# Shaping a minibinder for SapC

On SapC, a peptide transporter permease from Streptomyces, the surface our binder covers is mostly helical, with nonpolar side chains set among histidines, arginines and glutamates. The binder is a helical minibinder of 71 residues.

The target sequence: MKNTTLAAAGIALGAGLGAAHLALTVKHHREEKHLRFARMHADLLRDTAADARLTAITNSGHYAELDDDERAQFMNANRWATLWSLMLRLGFKSRASFRPVAEAFMSGPVGQAFWRSARAHRRITARDKHDEAFNDLMNEAYVEATSEPSAV

The starting binder: SAFDKLLEFAENEEEREVVKEKEEDFEKAKKYLKEEYGPDVTPKDIAILLMNAINDVITELALLREEKKDE

Modelled complex:
Amino acid sequence: MKNTTLAAAGIALGAGLGAAHLALTVKHHREEKHLRFARMHADLLRDTAADARLTAITNSGHYAELDDDERAQFMNANRWATLWSLMLRLGFKSRASFRPVAEAFMSGPVGQAFWRSARAHRRITARDKHDEAFNDLMNEAYVEATSEPSAV
Amino acid sequence: SAFDKLLEFAENEEEREVVKEKEEDFEKAKKYLKEEYGPDVTPKDIAILLMNAINDVITELALLREEKKDE
């Protein structure tokens, strides 16, 4: 994960764009924000996958319960969820346009296994209505796909 | 633990506080997951949860380090 994931740091930087630039975000050209976000997201995907120090960290106790394929699958799922959450936050996707994406994600076993665990973490770490909206859409798709009760 | 290794990876006190905060978030999420699923929670469920938490830390540290380069 080194600093090379960075510039766009866009997830948090998509979120972090907010802090310094709240007043300016409305006025910024959407294509420029999209480009910065895409660069940051690509950097995160590349650096996490390539960093041996980060790989060593992920081999700790509970994490070792996943084999190599599972780790790659769930790491990839996490990266996509992060991207989608940011796209919804920044207005690059609406709830209506994201819903089919969430449904497709939850239609497979990797998406379901990912969200079964991740929704607890996403609930605890939700910071605002944008995070809640993303979580709600993912939860709706998950419940529909698995017939599990929604978290109450 | 993974968070102990992340503390070693952290380069300054601000980064260490991020790691500690995220560890607390992970423990709360783990407790919530166990409450939600009870005996049906599996070791893989916990592993996936930990992966999410680790990725959160790595992302936040990367953001902090990028901000410092701009100074």

Every structure and outcome here is computed rather than measured, with each swap judged from a predicted interface. Each variant is built on, and compared with, the working design, meaning the best so far. Swaps are always in the binder.

## 1. L33K

Does L33K bring stronger predicted binding than the starting design? No, it weakens sharply. Leucine on helix 2 rests against target A120, while lysine leaves no reliably placed complex. A charge probably suits this small nonpolar contact poorly.

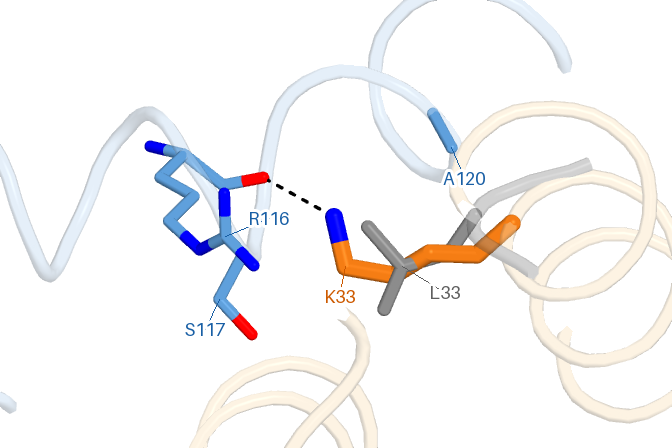
L33K, with the old side chain gray, the new one orange, and target R116, S117 and A120 blue. The close-ups each come from a single predicted structure, whose polar contacts are dashed; the discussion ignores those that don't recur across predictions.

## 2. L33M

How does L33M stack up on predicted binding? Roughly level, so leucine stays. Methionine touches target S117 instead of A120, and binder N52 loses its hydrogen bond to target N78. Taken with lysine, this suggests that being nonpolar matters more here than exact shape.

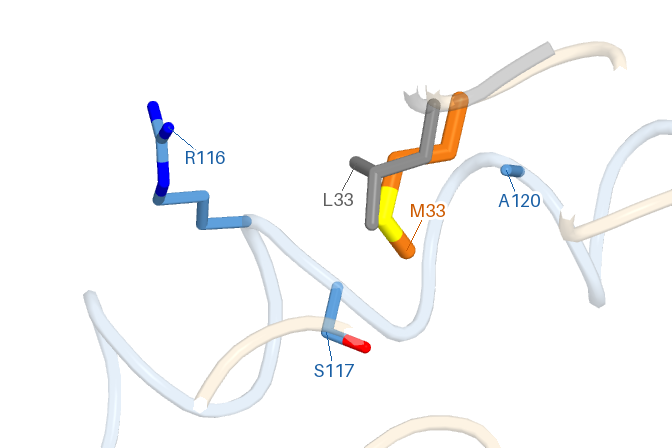
L33M beside target R116, S117 and A120.

## 3. A29T and L49H

Is A29T with L49H a predicted improvement or a regression? A large regression. Binder A29 nestles among target A120, H121 and I124, while L49 on helix 3 lies against H121. With both swapped, no convincing complex emerges. Crowding or added polarity could be responsible, at either position.

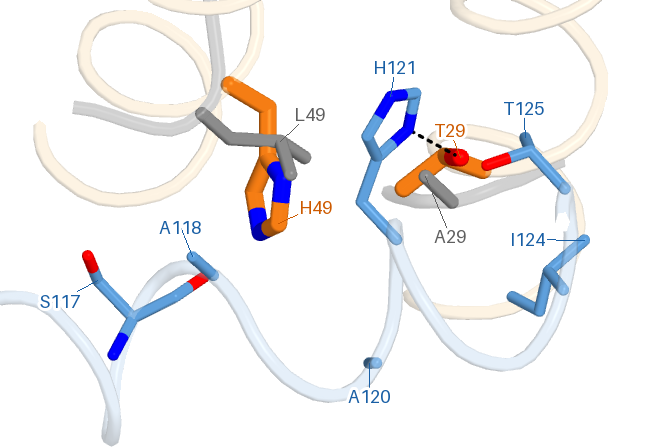
A29T and L49H among target S117, A120, H121 and I124.

## 4. D40W

Is predicted binding preserved, improved or reduced following D40W? Greatly reduced. D40, in the loop before helix 3, has a backbone hydrogen bond with target R116. Tryptophan leaves the binder's placement uncertain. A backbone contact does not readily explain that, though aspartate may help shape the loop.

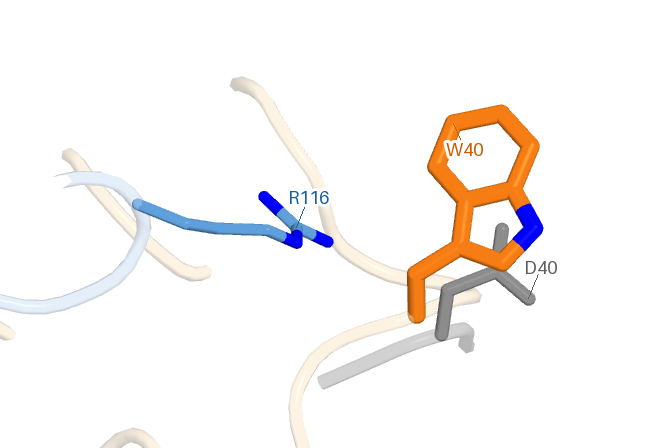
D40W next to target R116.

## 5. D45W and I48Y

Do D45W and I48Y strengthen predicted binding? No, it falls steeply. Binder D45 forms a salt bridge with target R116, and I48 fits against target F74, F114 and S117. The variant has no dependable bound structure. Losing the charge pair and forcing in large rings are both plausible causes.

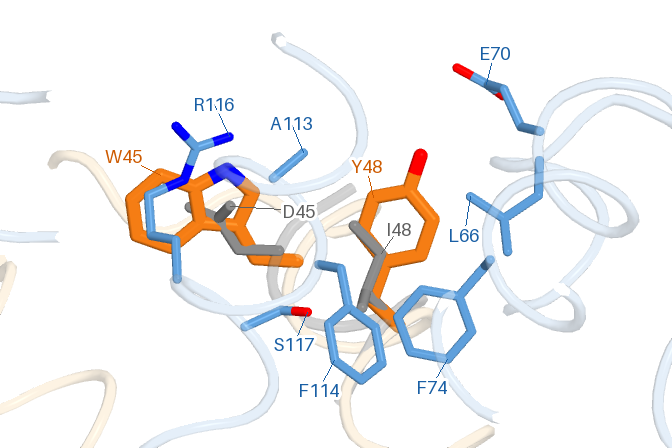
D45W and I48Y with target F74, F114, R116 and S117.

## 6. A29L

How does A29L compare with the working design on predicted binding? Far behind, with no trustworthy docking. Alanine's single methyl group already reaches target A120, H121 and I124. Leucine is also nonpolar, so its size is the likely problem.

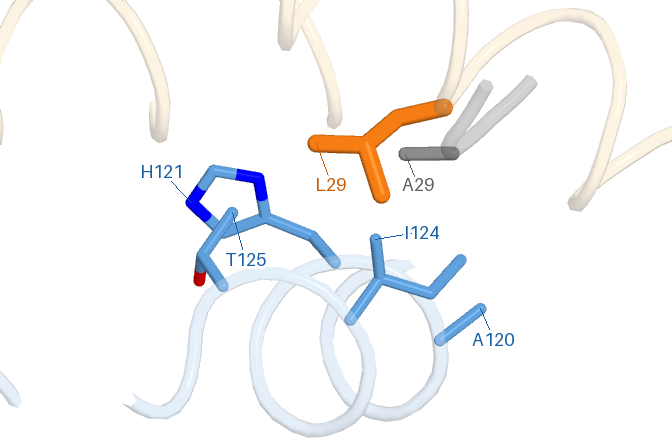
A29L facing target A120, H121, I124 and T125.

## 7. E36W and K44D

For predicted binding, is E36W with K44D a step forward or back? A long step back. Binder E36 pairs with target R119, and binder K44 with target E70. The swaps remove one charge and reverse the other, and the binder is no longer placed with confidence. The salt bridges probably matter, but their shares cannot be separated.

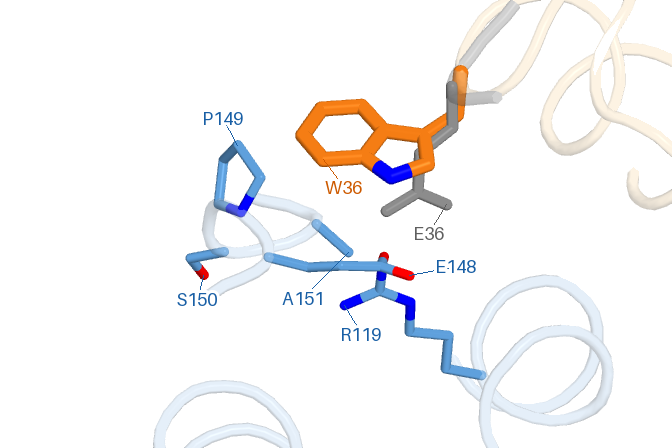
E36W near target R119, E148 and P149.

## 8. Y37D

Is modelled binding preserved, improved or reduced after Y37D? Reduced. The tyrosine lies against target R116 and hydrogen-bonds to its backbone, as well as to R119 and E148. Aspartate offers only a salt bridge to R119, and binder N52 loses its bond to target N78. One charge pair apparently cannot replace the ring's reach and packing.

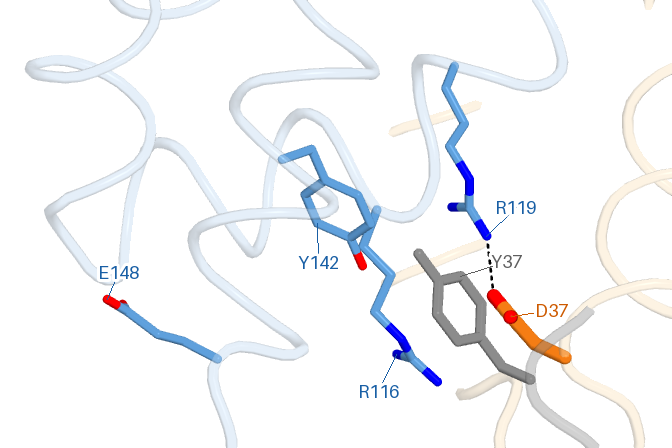
Y37D amid target R116, R119, Y142 and E148.

## 9. A62D

Does A62D bring stronger predicted binding? No, it roughly matches the working design and is set aside. Alanine, late in helix 3, has no consistent partner. Aspartate reaches target M40 but sits near the negative charge of target D47, so gain and cost may cancel.

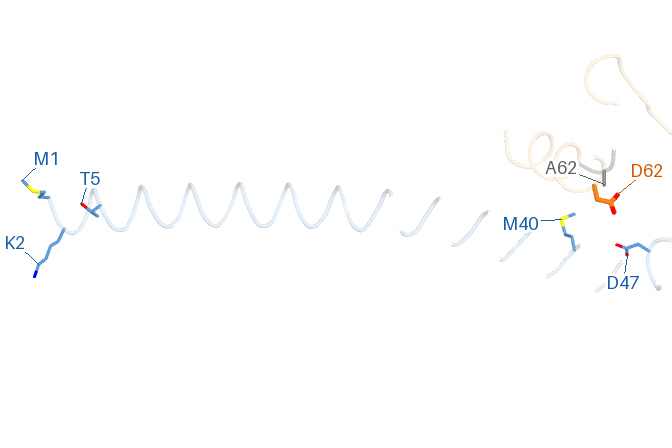
A62D with target M40 and D47.

## 10. P43L

Where does P43L stand on predicted binding? About level, so proline remains. Both residues touch target E65 from the start of helix 3. Contacts shuffle elsewhere, with binder I48 trading target F114 for A113, to little net effect.

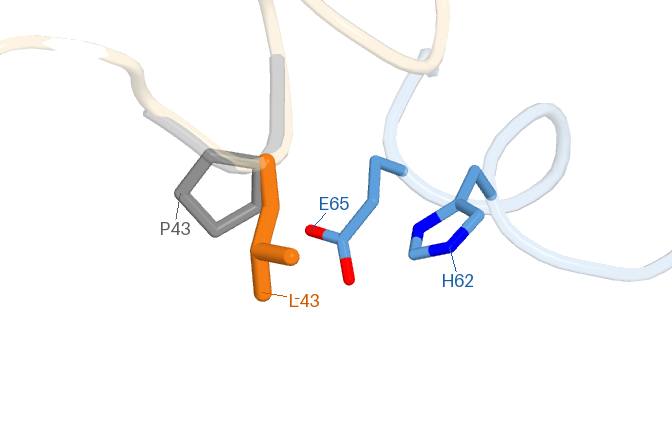
P43L alongside target H62 and E65.

## 11. D45L and L49S

Is D45L with L49S an improvement or a regression in computed binding? A severe regression. Leucine at 45 touches target S117 but cannot keep the salt bridge to R116. Serine at 49 still contacts target H121 and adds hydrogen bonds to it, yet binder E36 loses its bridge to target R119, and Y37 lets go of R116. Disrupting this arginine network is a likely cause, though neither swap is tested alone.

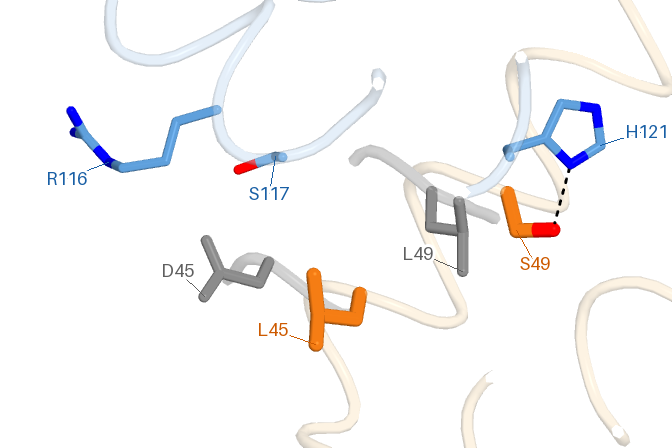
D45L and L49S against target R116, S117 and H121.

## 12. P43K and L61W

What happens to predicted binding following P43K and L61W? It is preserved, and the starting sequence remains the working design. Lysine touches target E65 as proline does, without forming a salt bridge. Neither leucine nor tryptophan at 61 makes lasting contact with SapC, which may explain the tolerance there.

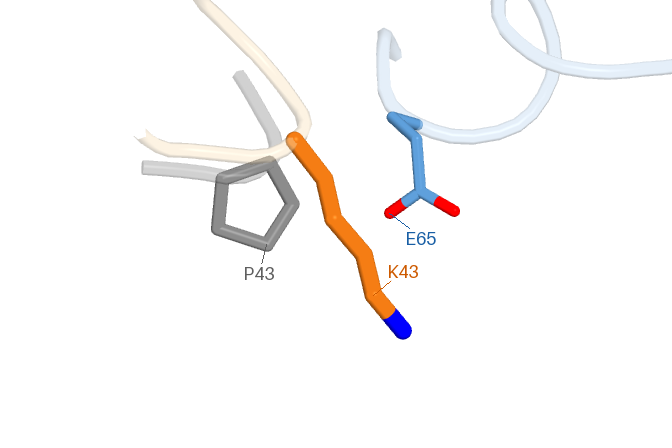
P43K beside target E65.

## 13. I54V and L63M

Do I54V and L63M bring stronger predicted binding? Yes, and both enter the working design. Valine keeps isoleucine's contact with target I57. Methionine reaches target F37 and M40, where leucine has no regular partner, and binder E66 picks up target R36. Binder N52 loses its bond to target N78. Extra nonpolar contact toward the end of helix 3 could explain the gain, but the credit belongs to the pair.

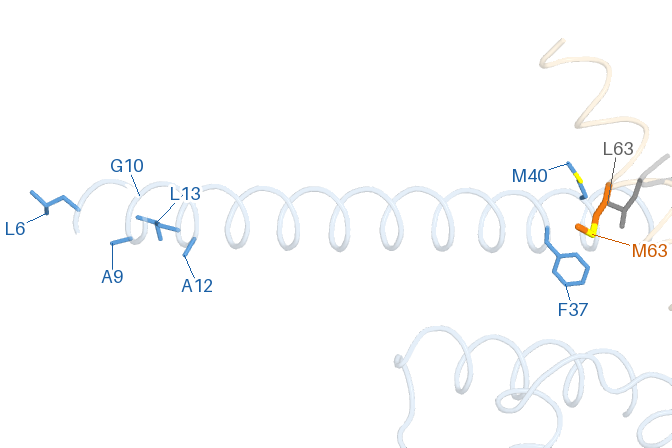
L63M near target L13, F37 and M40.

## 14. A29G and A47G

How does A29G with A47G stack up against the new working design on predicted binding? Far behind. Binder A29 sits against target A120 and H121, and A47 against target H62 and L66. The glycines only graze H121, H62 and L66, while binder D25 and K28 lose target I124. Glycine removes packing surface and tends to loosen helices, and either effect could contribute.

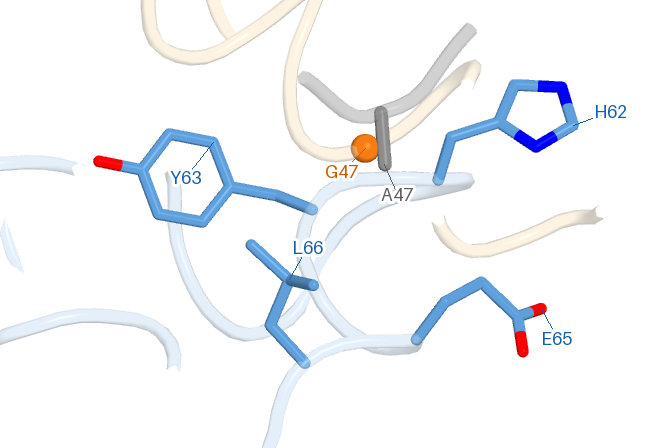
A47G opposite target H62, Y63, E65 and L66.

## 15. E66Y

Is E66Y a predicted improvement or a regression? Neither, and glutamate stays. Glutamate touches target R36 and M40, whereas tyrosine keeps only M40. Binder N55 gains hydrogen bonds to target N78 and T82, with no clear overall benefit.

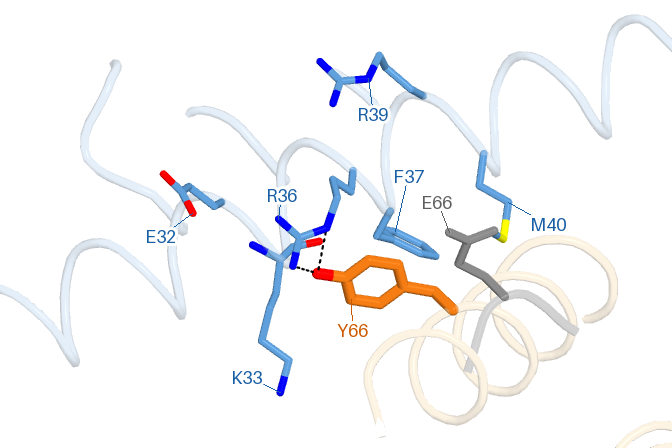
E66Y by target R36, F37 and M40.

## 16. N52L

Is predicted binding preserved, improved or reduced following N52L? Improved, so the swap is kept. In the working design, asparagine sits against target F114, A118 and H121 without its original hydrogen bond to N78. Leucine holds those three contacts and also touches N78, while binder D56 gains a hydrogen bond to target H121. A nonpolar side chain probably suits this partly greasy pocket better than an amide missing its partner.

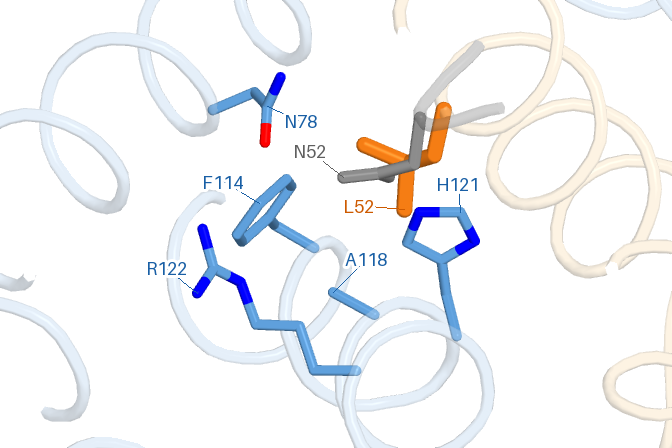
N52L among target N78, F114, A118 and H121.

## The resulting design

The best design carries N52L, I54V and L63M. It is predicted to bind far better than the start, with a confidently modelled interface.

Its sequence: SAFDKLLEFAENEEEREVVKEKEEDFEKAKKYLKEEYGPDVTPKDIAILLMLAVNDVITELAMLREEKKDE

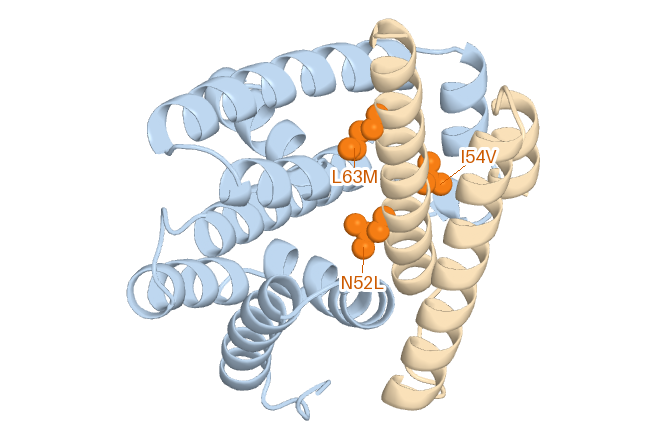
The whole final complex, with SapC pale blue, the binder pale orange, and the N52L, I54V and L63M side chains as orange spheres.

## What SapC wants from a binder

The predictions favor a nonpolar face on binder helix 3. I48, L49, M51 and L52 cover the region around target F74, F114 and H121, and leucine at 52 is the one swap that helps on its own. V54 and M63 are favored as a pair, although M63's contacts do not persist in the final model.

Around that face, the predictions favor keeping complementary charges: binder D45 with target R116, E36 with target R119, and K44 with target E70, though the evidence comes from double swaps. Single swaps support tyrosine at 37, aspartate at 40, leucine or methionine at 33, and a small alanine at 29.

Binder positions 43, 61, 62 and 66 tolerate the swaps tried. The changes to avoid, by these predictions, are bulk at 29 or 40, lysine at 33, aspartate at 37, glycine at both 29 and 47, and combinations that dismantle the salt bridges.